The starting design was a nanobody modelled against a DUF1330 domain-containing protein from Bacteroidota, with its loops gathered around a helical stretch of the target. All structures and binding effects were computed, not measured, and could be mistaken.

Target sequence: MIYITQLIYVIAGQEEIFHQFEDIAIPTILKYNGRLTLRIRPTEESIIEKNIEKPYEIHLVEFNSQEDFDNFKQDEERKKFLHLKEKSIQSSILIQGTKL

Starting nanobody: ELQLVESGGGLVQAGGSLTVSCAASGRSISKYFLAWSRQAPGKERELVAGIFPSGPPFYADTVKGRFTISRDNAKNTLYLQMNSLKPEDTAMYYCAAYRPSYSRGTPSKIYWGQGTQVTVSG

A model of the two together, with the target as the first chain:
């Protein structure tokens, strides 16, 4: 079981383009036996302590295996829309871990 | 609220064909990612086929060349044509629909039907 946490920073004013990318990328998780278990958009009111900039979205994702995650990254349909990612995502922090 | 109802399951001989349908109501499916999954007793649910709003379809390796997924947005219905059926295809077949939400306060979710049983004998 592969556990992924992603903190996503969106370029100001490009949120709609990011949502267009999400329209493809999120369903593609399902194609490879993945699950988006939590998707949140933090607000200033939800932050108690901050030493990094607030991400636009935080995603928790699970895949059954490393192979499933690797195949997700190589998906041809998702690759056709990577230009939307490039136009909208400023940066991201990706953490791959294990459940303790 | 989107609701999904499968139909068309039944008993079929190995080598036979069957079409299962998923009727949607409450919302148009035209902008949804749609899929068929199946679950055999004692096994995990597995994705069988899916189709994006713009196309194209995709299939699990175990069904490529035998199964065809299609959508009819005018009838608000998803189909799975299953040919050359094998005993290993015996399962409860579920349709699913998904569209990411961008509105706060209403989390997006995967919509599931109740399932339709397909049993392949011989």
């Amino acid at each position: 079981m592969i556990y992924i946490t992603q903190l996503i920073y969106v370029i100001a004013g490009q949120e709609e383009i990011f949502h267009q990318f999400e329209d493809i990328a999120i369903p593609t998780i399902l194609k490879y036996n993945g699950r988006l278990t939590l998707r949140i958009r933090p607000t200033e009111e939800s932050i108690i302590e901050k030493n990094i900039e607030k991400p636009y979205e935080i995603h928790l994702v699970e895949f059954n295996s490393q192979e499933d995650f690797d195949n997700f990254k190589q998906d041809e349909e998702r690759k056709k829309f990577l230009h939307l990612k490039e136009k909208s995502i400023q940066s991201s922090i990706l953490i791959q871990g294990t459940k303790l | 609220e989107l609701q999904l109802v499968e139909s068309g399951g039944g008993l079929v001989q190995a080598g036979g064909s069957l079409t299962v349908s998923c009727a949607a109501s409450g919302r148009s499916i035209s902008k949804y990612f749609l899929a068929w999954s199946r679950q055999a007793p004692g096994k995990e649910r597995e994705l069988v086929a899916g189709i994006f709003p713009s196309g194209p379809p995709f299939y699990a390796d175990t069904v490529k060349g035998r199964f065809t997924i299609s959508r009819d947005n005018a009838k608000n219905t998803l189909y799975l044509q299953m040919n050359s059926l094998k005993p290993e295809d015996t399962a409860m077949y579920y349709c699913a629909a998904y569209r990411p939400s961008y509105s706060r306060g209403t989390p997006s979710k995967i919509y599931w039907g109740q399932g339709t049983q397909v049993t392949v004998s011989g």

Residues were numbered sequentially along each chain, not by an antibody scheme. Binder F33 in CDR1 and Y98, P100 and I110 in CDR3 covered a hydrophobic patch formed by target I26, P27 and L30. Binder L47 and F58 lay against target K31, while binder S101 and Y102 supplied hydrogen bonds. Every change was made in the binder, on the best design so far, called the parent sequence.

The first variant carried P100L and G105S in CDR3. P100 had rested on target I26, and G105 had no regular partner. With these changes, predicted affinity fell. No reliable pose emerged, so contacts could not explain the loss.

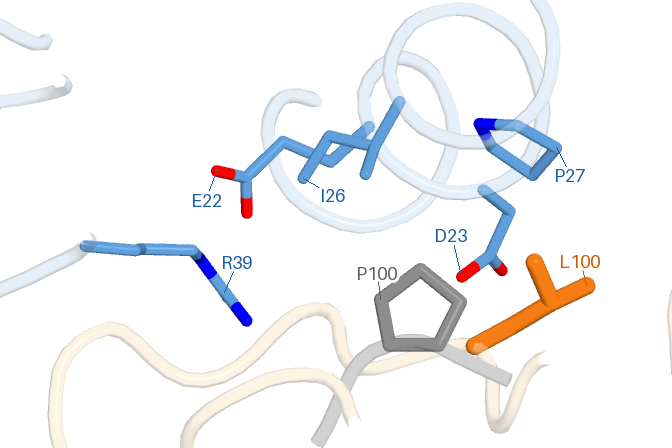
P100L laid onto the parent's pose near target D23, I26 and P27, with the old side chain gray, the new one orange and target residues blue. These views use one predicted model apiece and draw its polar contacts as dashes; a bond that most other predictions lack is treated as absent in the text.

F52V and P56N altered CDR2, where F52 had grazed target I24, P27 and T28, and P56 had leaned on target E77. The computed effect on binding was negative. The variant could not be placed with confidence; losing an aromatic ring or proline's rigidity may have contributed.

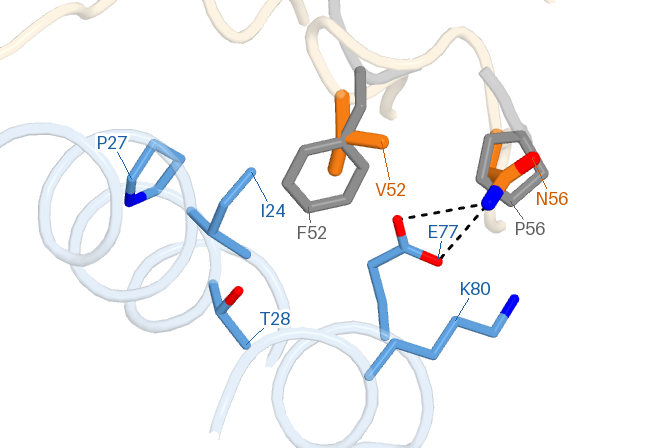
F52V and P56N beside target I24, P27, T28 and E77.

P100L was next paired with R104T, replacing the proline on target I26 and a CDR3 arginine that brushed target R41, P42 and T43. Next to the parent sequence, this variant was predicted to bind worse. Its pose was uncertain, leaving the cause open.

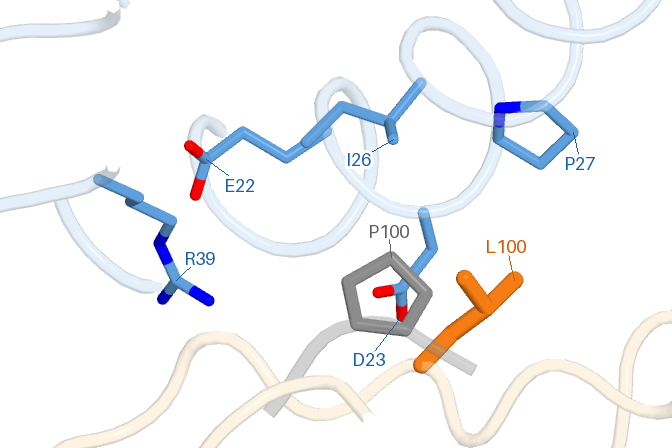
P100L among target E22, D23, I26, P27 and R39.

G55R replaced a CDR2 glycine at the edge of target E77, and I110V shortened a side chain on target L30. Modelled affinity stayed about where it was. R55 formed a salt bridge with E77 and met target F81, while V110 still reached L30. Exposed salt bridges often gain little over contact with water, which may have applied here.

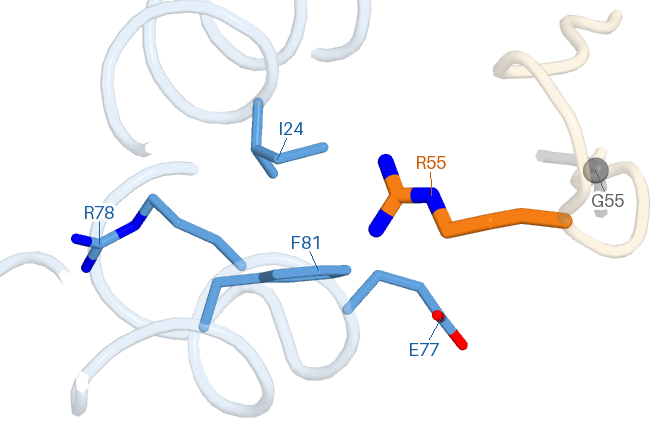
G55R near target E77, R78 and F81.

G55T and P56V changed the CDR2 pair facing target E77, which the proline had touched more firmly. The predicted effect on binding was roughly neutral. T55 found no lasting partner, V56 only skimmed E77, and binder P100 gained contact with target D23. Packing against E77 therefore seemed to matter little.

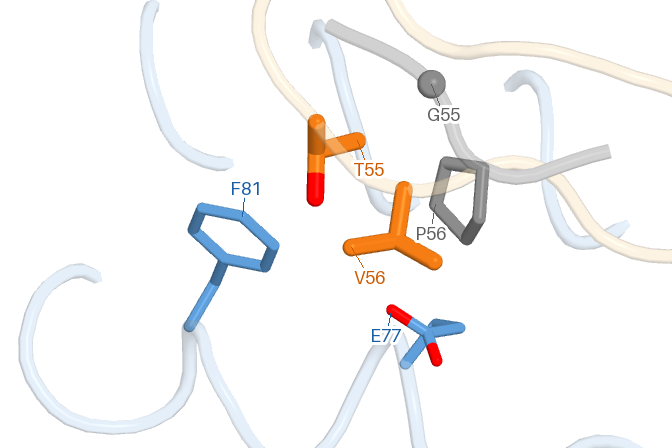
G55T and P56V beside target E77 and F81.

P100L and I110F together replaced the CDR3 residues on target I26 and L30, respectively. Compared with the parent sequence, the variant was predicted to bind far better, and both changes were carried forward. The pose shifted: F110 spanned I26 and L30, and L100 met target D23. In the binder's framework, E44 reached target M1 and N64, and R45 made a backbone hydrogen bond to N64.

Hydrogen bonds were lost, from binder S101 to target R39 and from binder Y102 to target H19 and D23. Broader cover of the hydrophobic patch and the added framework contacts plausibly outweighed them. The earlier P100L results pointed toward F110 or the combination, although neither change was tested alone.

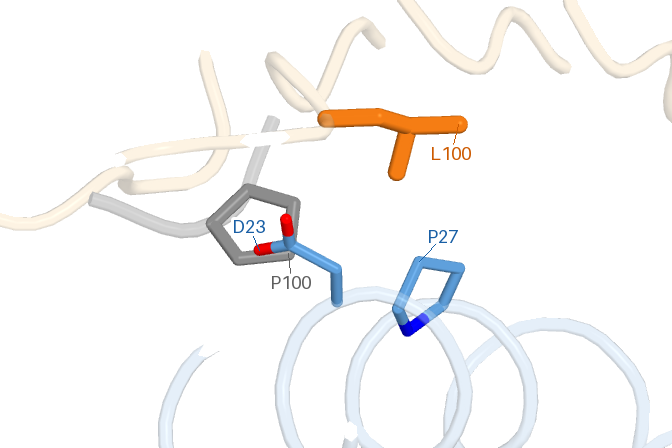
P100L near target D23 and P27, with the old binder laid onto the new pose.

P57A and F58Y changed CDR2, where P57 had no stable target contact and F58 lay against target K31. With this pair, predicted affinity fell sharply. Y58 still met K31, but framework residues E44, R45 and L47 lost their links to target M1, N64 and N33, respectively. A looser loop or the added hydroxyl may have disturbed the seating of the framework.

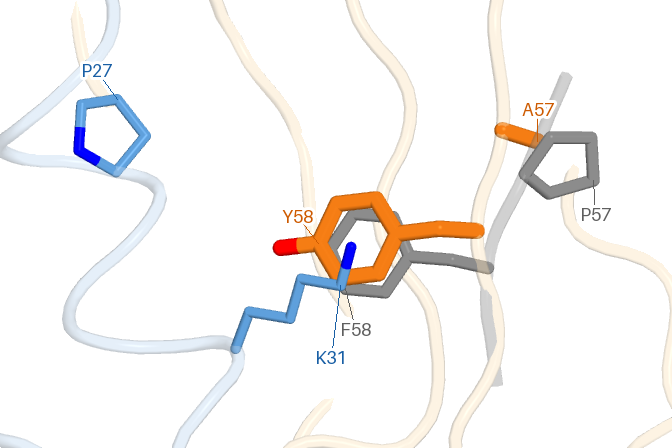
P57A and F58Y beside target P27 and K31.

P56N was then combined with F58Y. In this parent, P56 had no steady partner, while F58 touched target K31. The modelled effect on binding was strongly negative. No dependable pose was found, and since a proline was again removed alongside F58Y, their effects could not be separated.

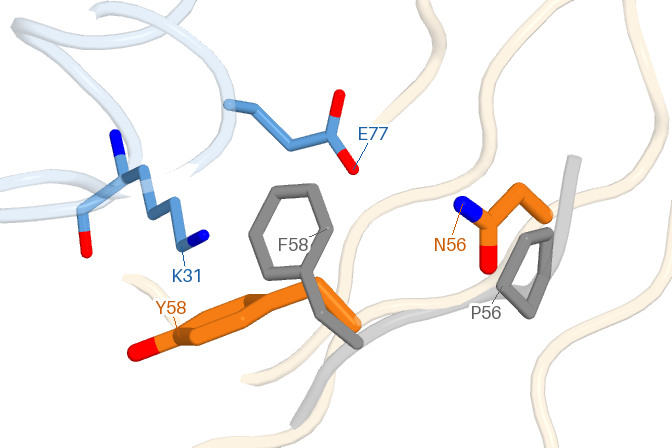
P56N and F58Y laid onto the parent's pose near target K31 and E77.

F52M replaced a ring resting on target P27, and G105S replaced a glycine without regular contacts. Beside the parent sequence, this variant was expected to bind about equally well, and it was not kept. M52 let go of P27, and S105 just reached target R41. The phenylalanine contact was apparently dispensable here.

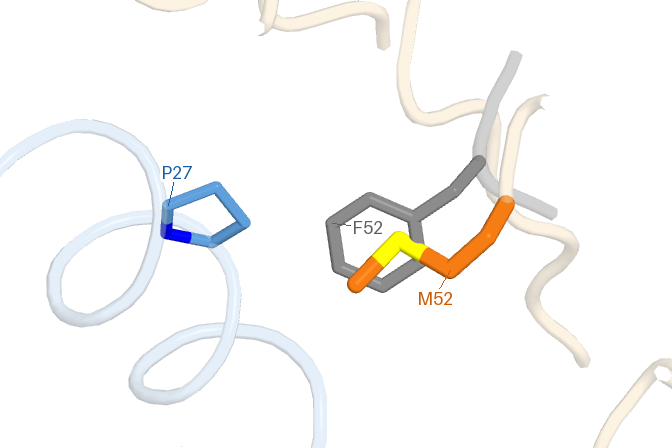
F52M next to target P27.

F52I and L100V placed beta-branched side chains at positions that had touched target P27 and D23, respectively. Computed affinity dropped steeply. The complex had no trustworthy pose; branching close to the backbone might have altered either loop, but no contacts could confirm this.

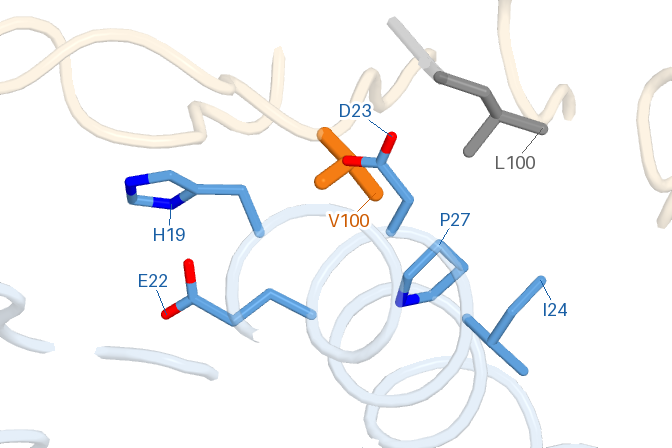
L100V laid onto the parent's pose near target H19, D23 and P27.

F58Y came with S108V in CDR3. F58 had lain on target K31, and S108 had made a backbone hydrogen bond to target R39. The effect on predicted binding was severely negative. In a shifted pose, Y58 met target P27 and V108 met target H83, while binder E44 lost target M1 and binder Y102 lost its backbone bond to target D23. Every variant containing F58Y had fared far worse, which cast suspicion on the hydroxyl without isolating it.

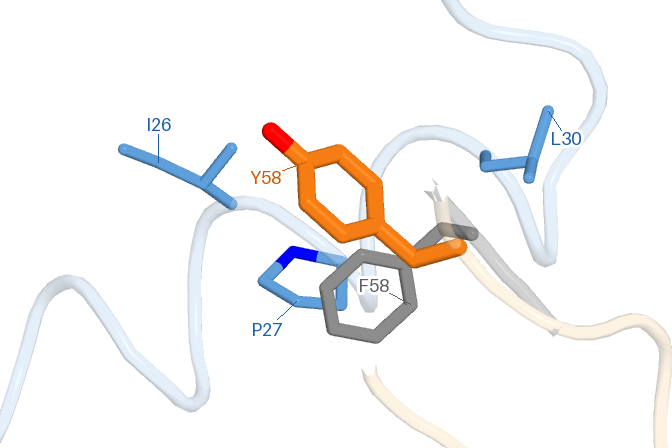
F58Y near target I26, P27 and L30, with the old binder laid onto the new pose.

F33Y added a hydroxyl to the CDR1 ring on target P27, and S103N changed a CDR3 residue with no lasting contact. Relative to the parent sequence, the variant bound far worse in the prediction. Y33 touched both P27 and target L30, and N103 remained unengaged. These contacts did not explain the loss, though a hydroxyl on a nonpolar patch may have been costly to strip of water.

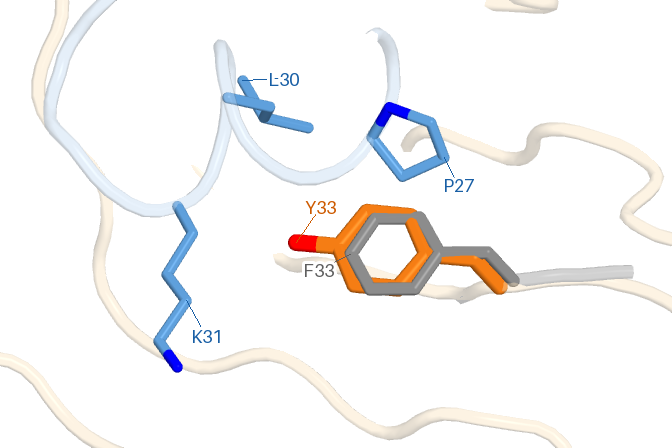
F33Y among target P27, L30 and K31.

P107E and F110D introduced two acids into CDR3. P107 had skimmed target R39 and R41, and F110 had covered target I26 and L30. With these changes, modelled affinity fell a long way. No convincing pose remained. Exchanging an aromatic ring for a charge on hydrophobic surface probably cost more than any attraction to the arginines could repay.

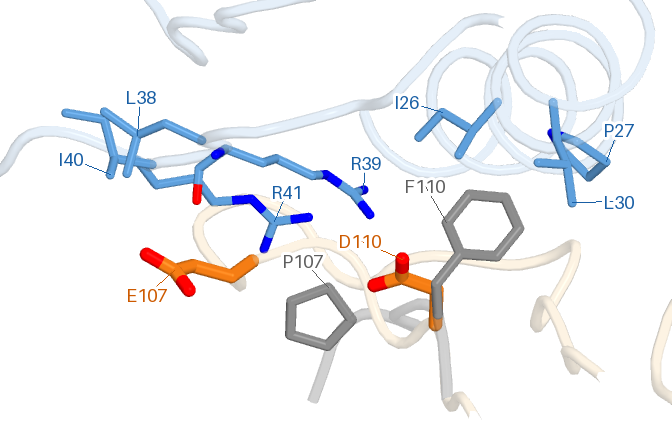
P107E and F110D laid onto the parent's pose near target I26, L30, R39 and R41.

F52W enlarged the ring on target P27, and S103D replaced a serine without a stable partner. The predicted effect on binding was positive, and this variant became the parent sequence. W52 reached target I24 as well as P27, while D103 made no consistent contact. The wider indole likely extended the hydrophobic cover, although a contribution from the new charge could not be excluded.

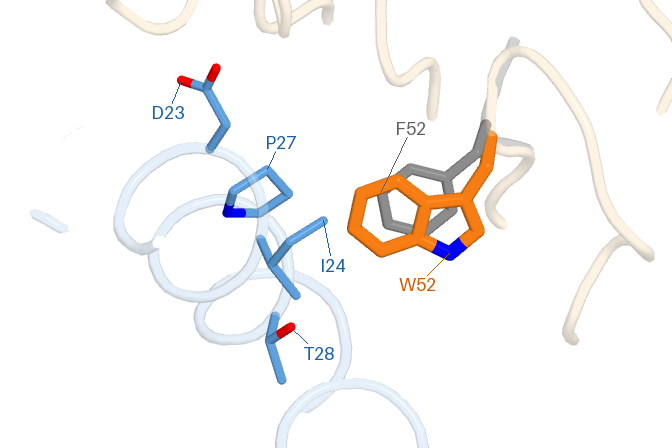
F52W beside target D23, I24, P27 and T28.

Y98V and L100N changed CDR3, where Y98 had covered target I26 and P27 and hydrogen-bonded to target R39, and L100 had rested on target D23. Against the parent sequence, the variant was computed to bind far worse. V98 retained only P27. N100 hydrogen-bonded to target D23, R39 and the H19 backbone and touched E22 and I26, and other contacts appeared elsewhere. The new polar bonds, which compete with water, apparently could not make up for the lost ring and leucine.

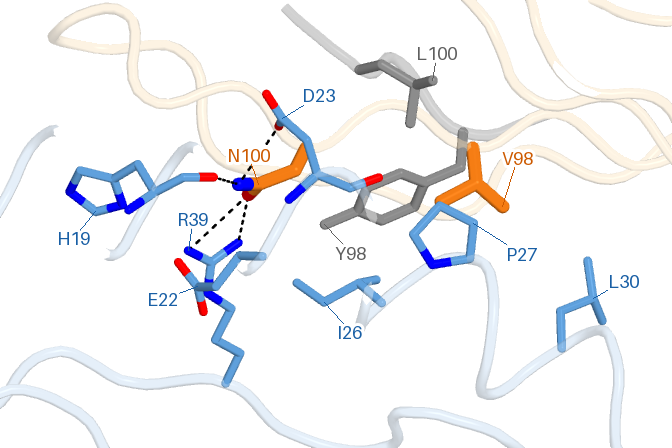
Y98V and L100N near target H19, D23, I26, P27 and R39, with the old binder laid onto the new pose.

Y102G was paired with F110Y. Y102 had lain against target H19 and hydrogen-bonded to target R41 and, through its backbone, D23; F110 had covered target I26, P27 and L30. Predicted affinity fell markedly. G102 only grazed D23, and binder R104 picked up target E16. Y110 kept I26 and L30 and bonded to the I26 backbone. Removal of the Y102 side chain seemed the likelier cause, though the changes were not separated.

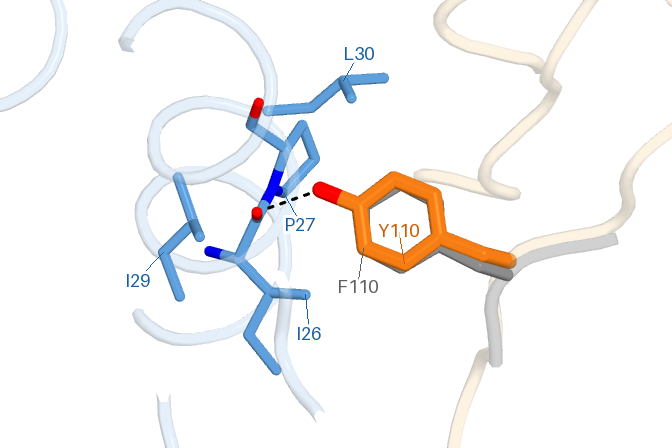
F110Y beside target I26, P27, I29 and L30.

Y98N and L100T put small polar residues in place of the tyrosine on target I26, P27 and R39 and the leucine on target D23. The expected effect on binding was negative. N98 held only P27 and T100 scarcely met D23, although binder S101 gained a backbone hydrogen bond to D23. As with valine, a smaller residue at position 98 probably left the patch less well covered.

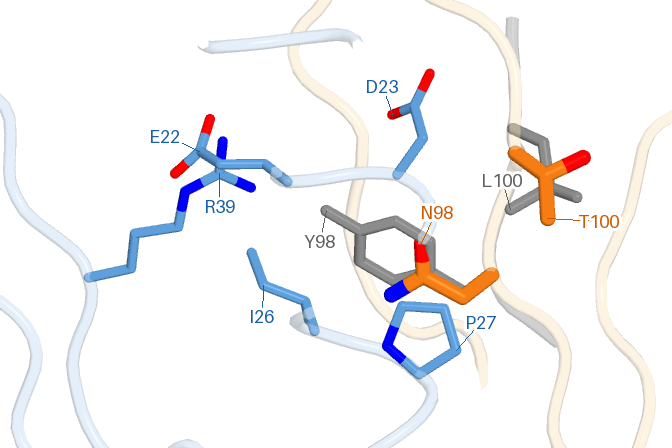
Y98N and L100T near target D23, I26, P27 and R39.

The best design overall carried F52W, P100L, S103D and I110F. It was predicted to bind far better than the start, with a confidently modelled interface.

Final nanobody: ELQLVESGGGLVQAGGSLTVSCAASGRSISKYFLAWSRQAPGKERELVAGIWPSGPPFYADTVKGRFTISRDNAKNTLYLQMNSLKPEDTAMYYCAAYRLSYDRGTPSKFYWGQGTQVTVSG

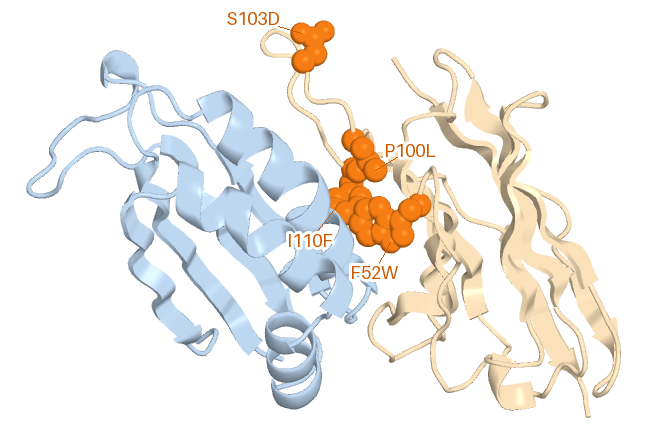
The final complex, with the target pale blue, the binder pale orange and side chains that differ from the start as orange spheres.

The predictions favored aromatic cover of the target's hydrophobic helical surface at I24, I26, P27 and L30. Binder F33, W52, Y98, F110 and framework W112 provided it, with L100 alongside on target D23. Around this core, binder Y98 and the S108 backbone bonded to target R39, and Y102 engaged target H19, D23 and R41. Binder F58 and L47 supplied nonpolar contact with target K31, while framework E44, R45 and L47 held target loops at M1, N64 and N33.

Because changes always came in pairs, the lessons for single positions remained inferences. The predictions favored phenylalanine over tyrosine at binder positions 33 and 58, and disfavored variants with smaller residues at 98 or 102 or an acid at 110. Extra hydrogen bonds or a salt bridge did not by themselves improve predicted binding; both gains came when a larger aromatic side chain spread across the target's hydrophobic patch.